Changing a minibinder against leucine-responsive regulatory protein

The target was leucine-responsive regulatory protein from Actinomycetota.

Target sequence: MDRIDHAILDHLVADGRISNAELAQRVGLSPSPCLRRVRALEDAGVVTGYHAAVNQAALGRGLRLLVHVDMADQRRDTVQAFEAAVGEVDEIVGCRRMFGNPDYLLDVAVSGFEAYEQLYMERLTALPGVATTTSQIIMKVVKQSPGHSPLR

Starting binder: GKPPSSASLSFRINPEKTTEEERREAMALVRRLLEGIQSGSFLGDVDKTFRIGKNIEIKLRVRN

A model of the two together, with the target as the first chain:
């Protein structure tokens, strides 16, 4: 991957809706070779996709929590059932399986603490294989990566 | 009230070893603590741990 490919990536990260004509101008290419480079980066899996970054507060989900999950066991069927169940919960906007402790980190977005209480009592306690949860309320998002929900 | 310069509020629950009533009591306390942080009701530095039974722990840290 050369300097032009890195410049293409920088511009795409900043503006995923940039036109090919404008991208080409910024990186010093004509449009056809620029498009071929973008497609090559997509085909190679260097560009994994394009997504809207959505303000969860605008959707009424202004309370964020980071939830640490410790599992009672790590058997494959338990892990598969847990991860499938997590996928069914819309308020869980991120899930990372950790090497070490905790076993999982969940990024949760809800409208307020009453909604989190309801979610916890009805859905999180029903997740298979959970031994303990530790919930941390996020006070402020100071910095976040483009295209990712902010964590800690 | 004046917002604190930093605050941390976390709660650890073992759902298999707690009753629904204990978990509700914990959520009510966390709600009150969160409201206190948001309203600036903690005047000095705070570092407190609250326990409900053996299997719920709530930690509050405030720095002004």
């Amino acid at each position: 991957m050369d300097r032009i490919d890195h410049a293409i990536l920088d511009h795409l990260v900043a503006d995923g809706r940039i036109s090919n004509a404008e991208l080409a101008q910024r990186v010093g290419l004509s449009p056809s070779p620029c498009l071929r480079r973008v497609r090559a980066l997509e085909d190679a899996g260097v560009v994994t996709g394009y997504h809207a970054a959505v303000n969860q507060a605008a959707l009424g989900r202004g309370l964020r929590l980071l939830v640490h999950v410790d599992m009672a066991d790590q058997r494959r069927d338990t892990v598969q059932a847990f991860e499938a169940a997590v996928g069914e919960v819309d308020e869980i906007v991120g899930c990372r399986r950790m090497f070490g402790n905790p076993d999982y980190l969940l990024d949760v977005a809800v409208s307020g603490f009453e909604a989190y209480e309801q979610l916890y009592m009805e859905r999180l306690t029903a997740l298979p294989g959970v031994a303990t949860t530790t919930s941390q309320i996020i006070m402020k998002v100071v910095k976040q990566s483009p295209g990712h929900s902010p964590l800690r | 009230g004046k917002p604190p310069s930093s605050a941390s509020l976390s709660f650890r629950i073992n759902p298999e070893k707690t009753t629904e009533e204990e978990r509700r009591e914990a959520m009510a306390l966390v709600r009150r603590l969160l409201e206190g942080i948001q309203s600036g009701s903690f005047l000095g530095d705070v570092d407190k741990t609250f326990r409900i039974g053996k299997n719920i722990e709530i930690k509050l840290r405030v720095r002004n």

All structures and binding outcomes here were computed, not measured.

The first variant, R12K/I13M/N14D, was a far poorer predicted binder than the starting design. The original residues lay along the binder's first strand, against target T134, Y120 and T132 respectively, and I13 made backbone hydrogen bonds with target T133. The variant had no reliable placement, so the damage could not be traced to one change.

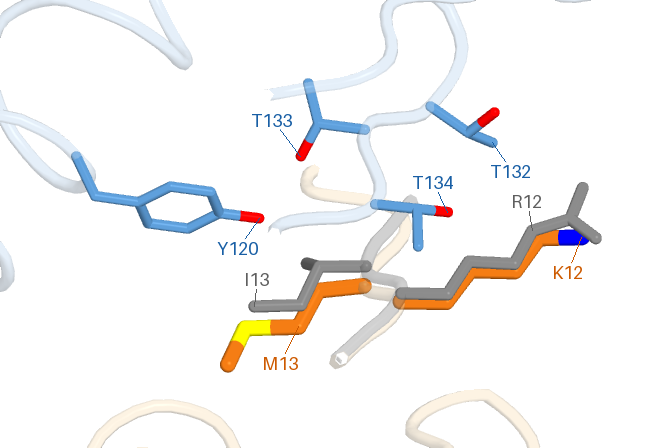
I13M and R12K near target Y120, T132, T133 and T134, with old side chains gray, new ones orange and target residues blue. Only one of the repeated predictions is pictured each time, with dashes for its possible hydrogen bonds; the text goes by what most predictions agree on, which may be fewer bonds.

E16L/R23M raised predicted affinity and became the parent, the design on which further changes were made. In the binder's helix, R23 had touched target M121, while methionine reached Y120 as well. Loop residue 16 only grazed target V130 either way. Added nonpolar contact may have helped, but binder R31 also gained a salt bridge with target E117.

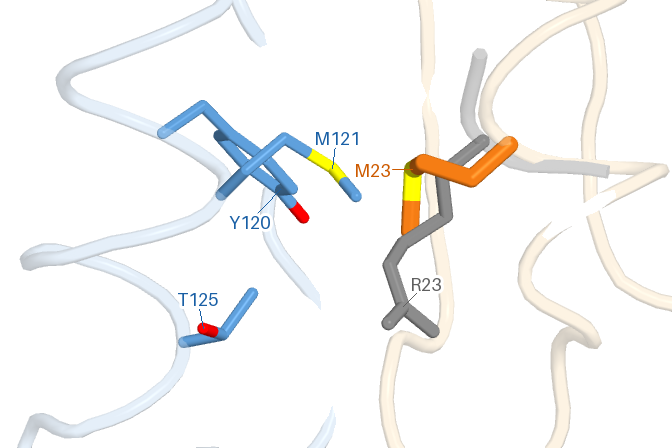
R23M beside target Y120, M121 and T125.

With F11N/N14F, predicted affinity was lower. Asparagine kept the strand's backbone hydrogen bond to target S135 but lost the phenylalanine's packing against F113, Y116 and S135. The new ring at 14 met target T132, apparently too little compensation.

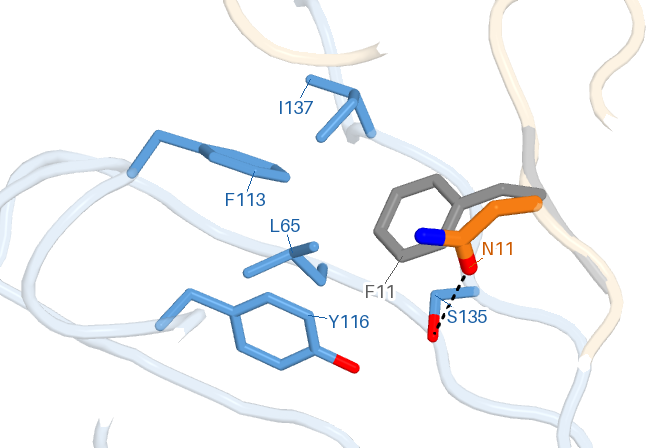
F11N among target L65, F113, Y116, S135 and I137.

V30S/L34I made a much poorer predicted binder, with no dependable pose. Both original helix residues had rested on target F113, and L34 also on I137. Polar serine or the differently branched isoleucine could have spoiled this hydrophobic fit.

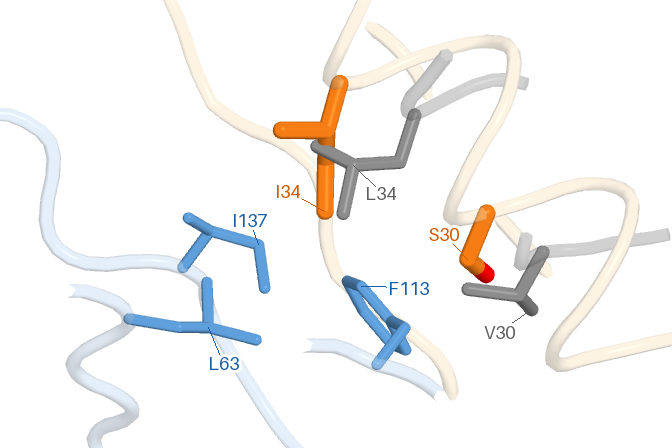
L34I and V30S near target L63, F113 and I137.

R12Q/P15I left predicted affinity about the same, and the parent stayed. Glutamine kept contact with target T132 and T134 and hydrogen-bonded to the latter. In the loop, isoleucine packed on target Y120 and T125, which proline had only brushed, and made a backbone hydrogen bond with A131. Losses elsewhere, including binder R31's salt bridge, may have offset these gains.

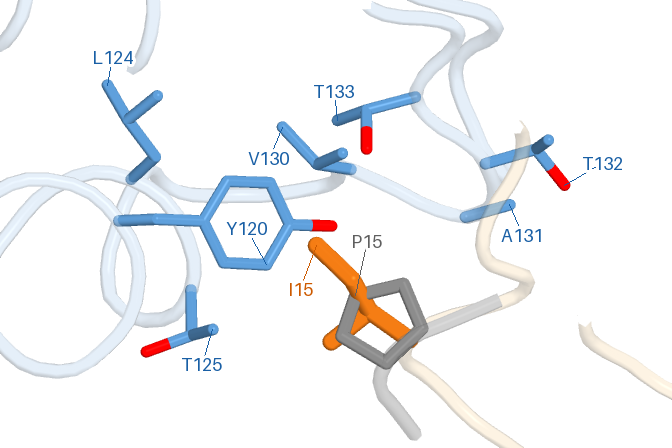
P15I near target Y120, T125, V130 and A131.

N14S gave a better predicted binder and was carried forward. Asparagine had hardly reached target A131 and T132, whereas serine hydrogen-bonded to T132. As the only change, it earned the credit, perhaps because its short hydroxyl side chain suited the space beside the target's strand.

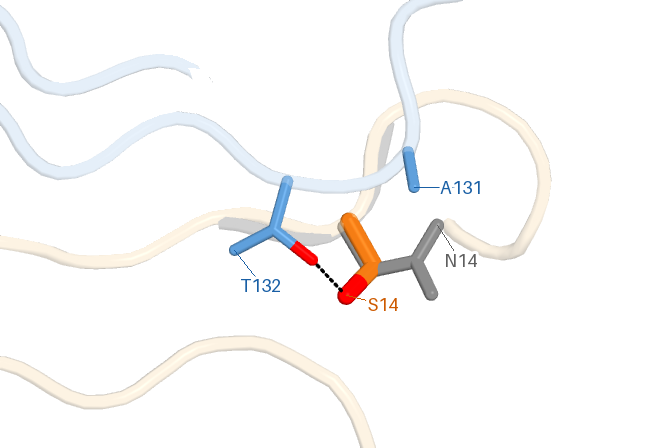
N14S beside target A131 and T132.

Predicted affinity fell steeply with L9D/R31E, and no trustworthy complex emerged. Binder L9 had packed on target I137 and paired with its backbone, while R31 lay against target F113 and E114. An acid beside a hydrophobic residue and another beside a glutamate were both plausible liabilities.

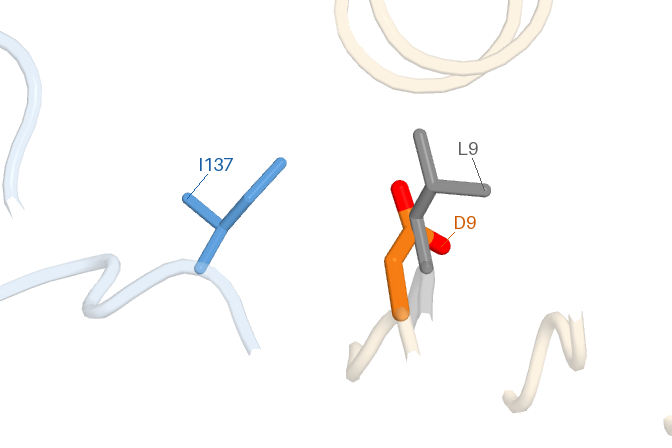
L9D next to target I137.

P15R/E20M was also a far poorer predicted binder. Arginine gained a backbone hydrogen bond with target A131, and helix residue 20 still touched target M121. However, binder F11 lost target F113, and S14 lost its bond to T132. The long, charged arginine may have unsettled the neighboring strand.

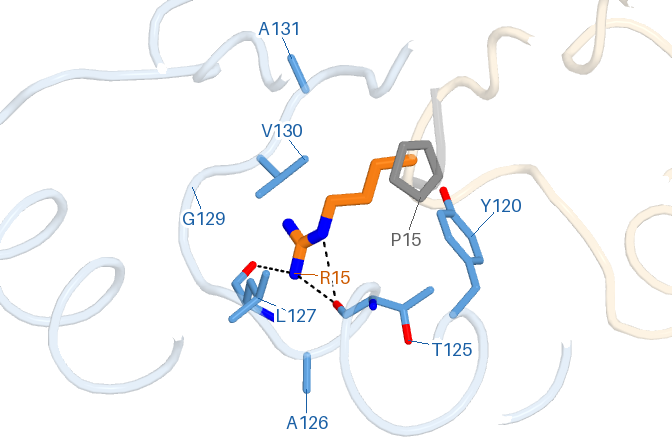
P15R near target Y120, T125, V130 and A131.

P15L/E21A/M27F had higher predicted affinity and became the parent. Leucine turned proline's glancing contacts with target Y120, T125 and V130 into close packing and added the backbone hydrogen bond to A131. In the helix, phenylalanine kept methionine's contacts with target F113, E117 and Y120 and added Y116 and M121. Residue 21 had no lasting contact either way. Fuller hydrophobic coverage probably outweighed the loss of S14's hydrogen bond, though no change was tested alone.

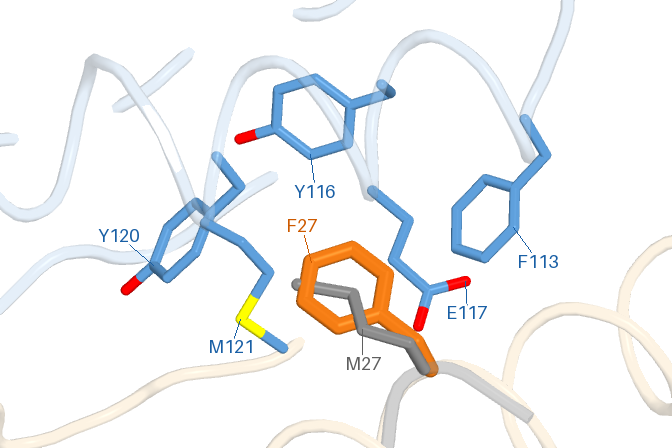
M27F among target F113, Y116, E117, Y120 and M121.

S5A/S41A made no appreciable difference to predicted affinity and was not kept. Neither the strand position, 5, nor the loop position, 41, consistently touched the target before or after.

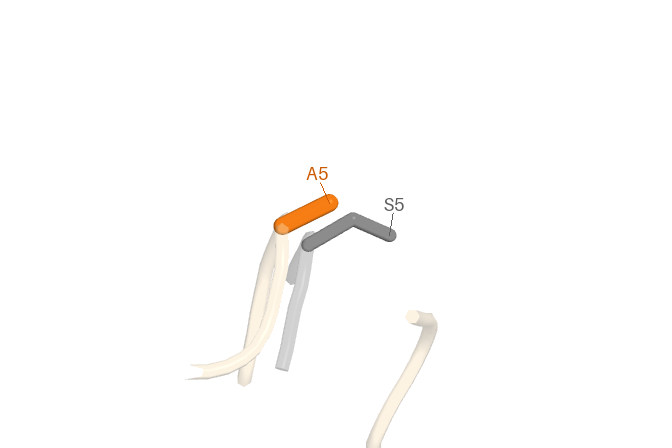
S5A, with no target residue close enough to draw.

M23R/R32E was about as good a predicted binder as the parent, which remained. Arginine packed on target M121 as methionine had, and helix residue 32 stayed clear of the target. Methionine at 23 thus seemed dispensable in this parent, a caution against crediting it alone for the earlier gain.

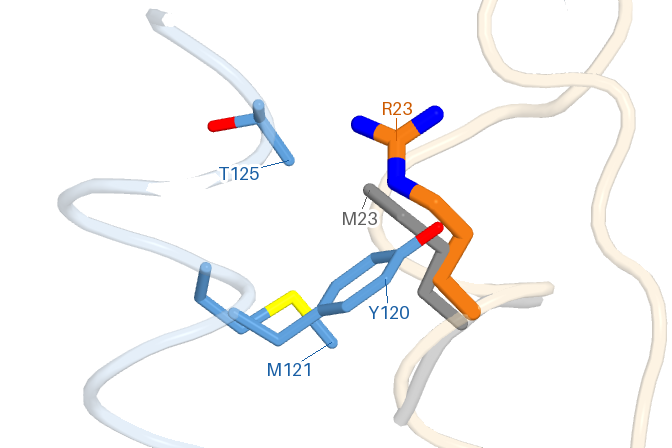
M23R near target Y120, M121 and T125.

For F11H/I13Q, predicted affinity was much lower and the binder's position uncertain. F11 had packed against target F113 and Y116, and I13 against Y120. More polar side chains were probably a poor match for these aromatic rings.

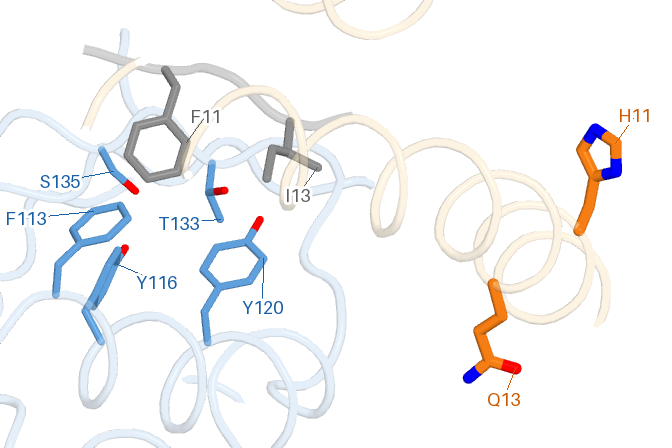
F11H and I13Q laid onto the parent's pose, near target F113, Y116, Y120, T133 and S135.

S5A alone left predicted affinity essentially unchanged and was set aside. Serine had made no steady contact, and alanine merely grazed target M139.

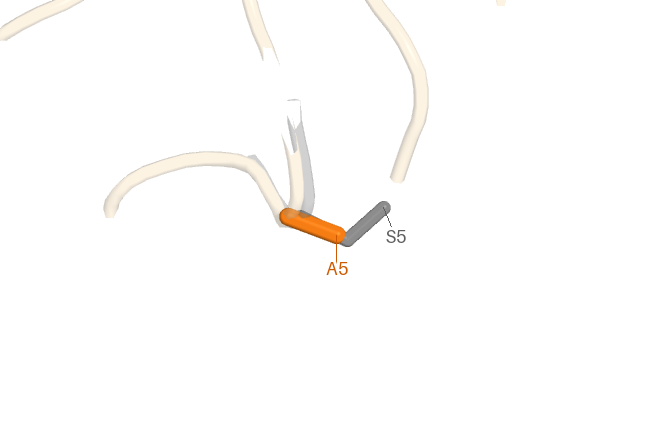
S5A, with no target residue near enough to be shown.

F11R/L15I/R31L yielded a far poorer predicted binder that could not be placed reliably. Binder F11 and R31 had both touched target F113, and L15 had covered Y120, T125 and V130. Since isoleucine at 15 had been tolerated earlier, a charge at the aromatic site of 11 was a likelier cause, although R31L could have contributed.

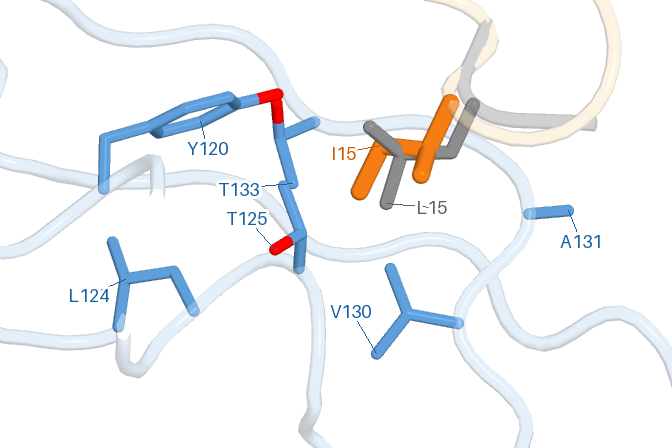
L15I near target Y120, T125, V130 and A131.

With R31K, predicted affinity held roughly level, and the parent was retained. Lysine preserved the packing on target F113 and added contact and a salt bridge with E114. Exposed charge pairs often bring little benefit, because water already solvates both partners well.

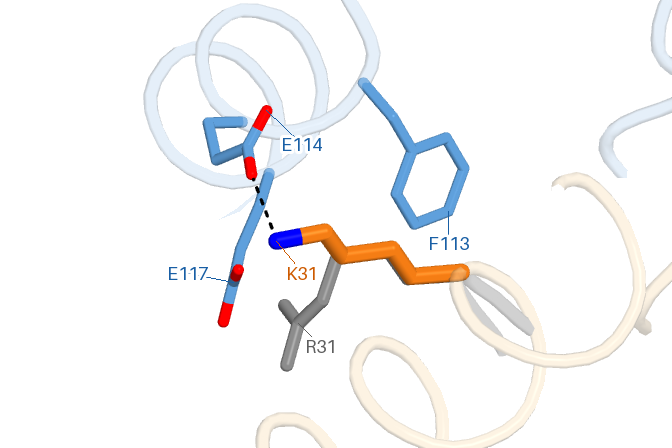
R31K beside target F113, E114 and E117.

E57P was neither a better nor a poorer predicted binder, and was not adopted. This position in the binder's third strand had no steady target contact with either residue.

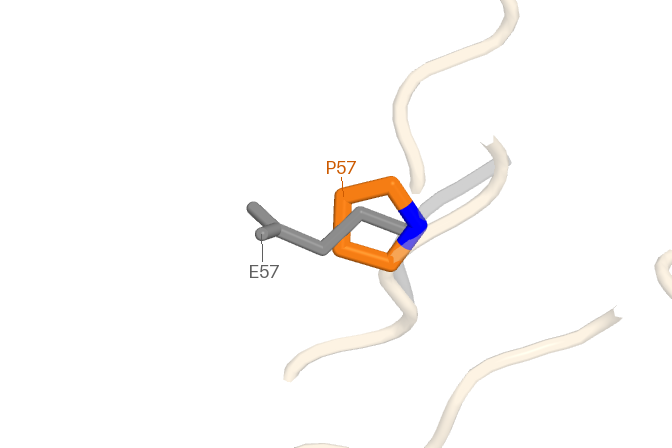
E57P, with no target residue close enough to appear.

L15K/E20S lowered predicted affinity sharply. Lysine kept the backbone bond to target A131 and hydrogen-bonded to the backbones of T125 and L127, but gave up leucine's packing on Y120 and V130. Serine lost only a faint touch on target M121. The new polar bonds apparently could not replace hydrophobic contact at 15.

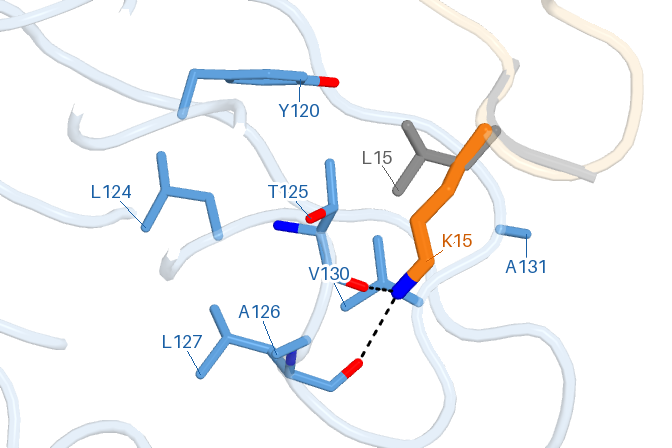
L15K near target Y120, T125, L127, V130 and A131.

F11L/R12N/M23V was a poorer predicted binder. Leucine retained the backbone bond to target S135 but none of the ring's packing. Asparagine traded packing on target T132 and T134 for a hydrogen bond to T134, and valine touched target Y120 and M121. Binder L9 and S10 also lost their hold on target I137 and Q136, suggesting that this end of the strand had loosened.

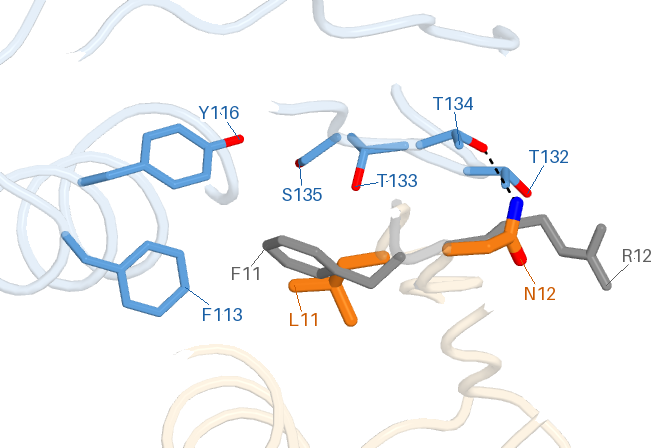
F11L and R12N near target F113, Y116, T132, T134 and S135.

Predicted affinity was lower for S10T/L34F. Threonine packed on target Q136 as serine had. Phenylalanine kept target I137 but exchanged F113 for L63, so the larger ring may have fitted this end of the helix less well than leucine.

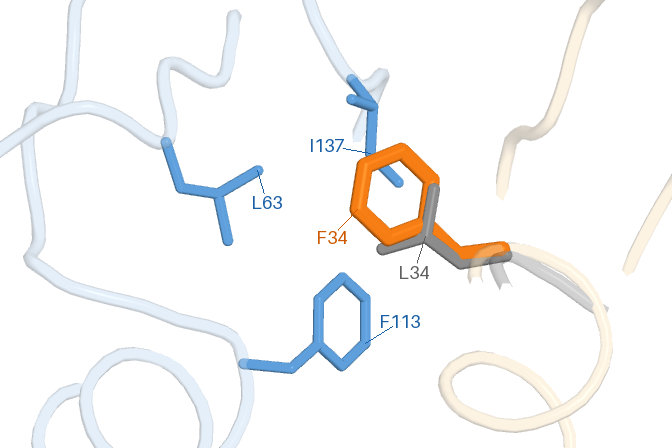
L34F among target L63, F113 and I137.

The best design overall carried N14S/P15L/E16L/E21A/R23M/M27F. It was a far better predicted binder than the start, with a confidently modelled interface.

Final binder: GKPPSSASLSFRISLLKTTEAEMREAFALVRRLLEGIQSGSFLGDVDKTFRIGKNIEIKLRVRN

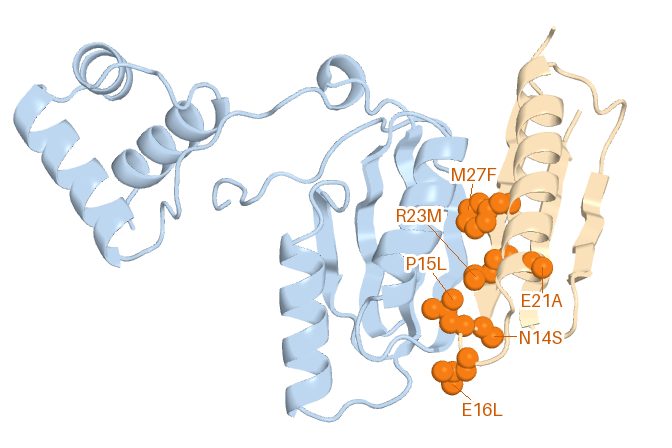
The final complex, with the target pale blue, the binder pale orange and side chains that differ from the start as orange spheres.

For this target, the predictions favor a binder that pairs a strand with the target's strand and covers the adjacent helix with hydrophobic side chains. Binder residues 9, 11, 13 and 15 made backbone hydrogen bonds with target I137, S135, T133 and A131, respectively. Their favored side chains were leucine at 9, phenylalanine at 11 against target F113 and Y116, isoleucine at 13 against Y120, and leucine at 15 against Y120, T125 and V130. Serine at 14 helped, although its hydrogen bond did not persist.

On the binder's helix, the predictions favor phenylalanine at 27, with valine at 30 and leucine at 34 against target F113. Methionine or arginine served at 23, and arginine or lysine at 31, while binder R24 formed a salt bridge with target E117 in the final model.

The predictions argue against replacing F11, putting polar or charged residues at 9, 13, 15 or 30, placing an acid at 31, or reshaping L34, though all of these were tested alongside other changes. Changes away from the interface did little on their own, and extra hydrogen bonds or salt bridges did not reliably raise predicted affinity, least of all when hydrophobic packing was lost.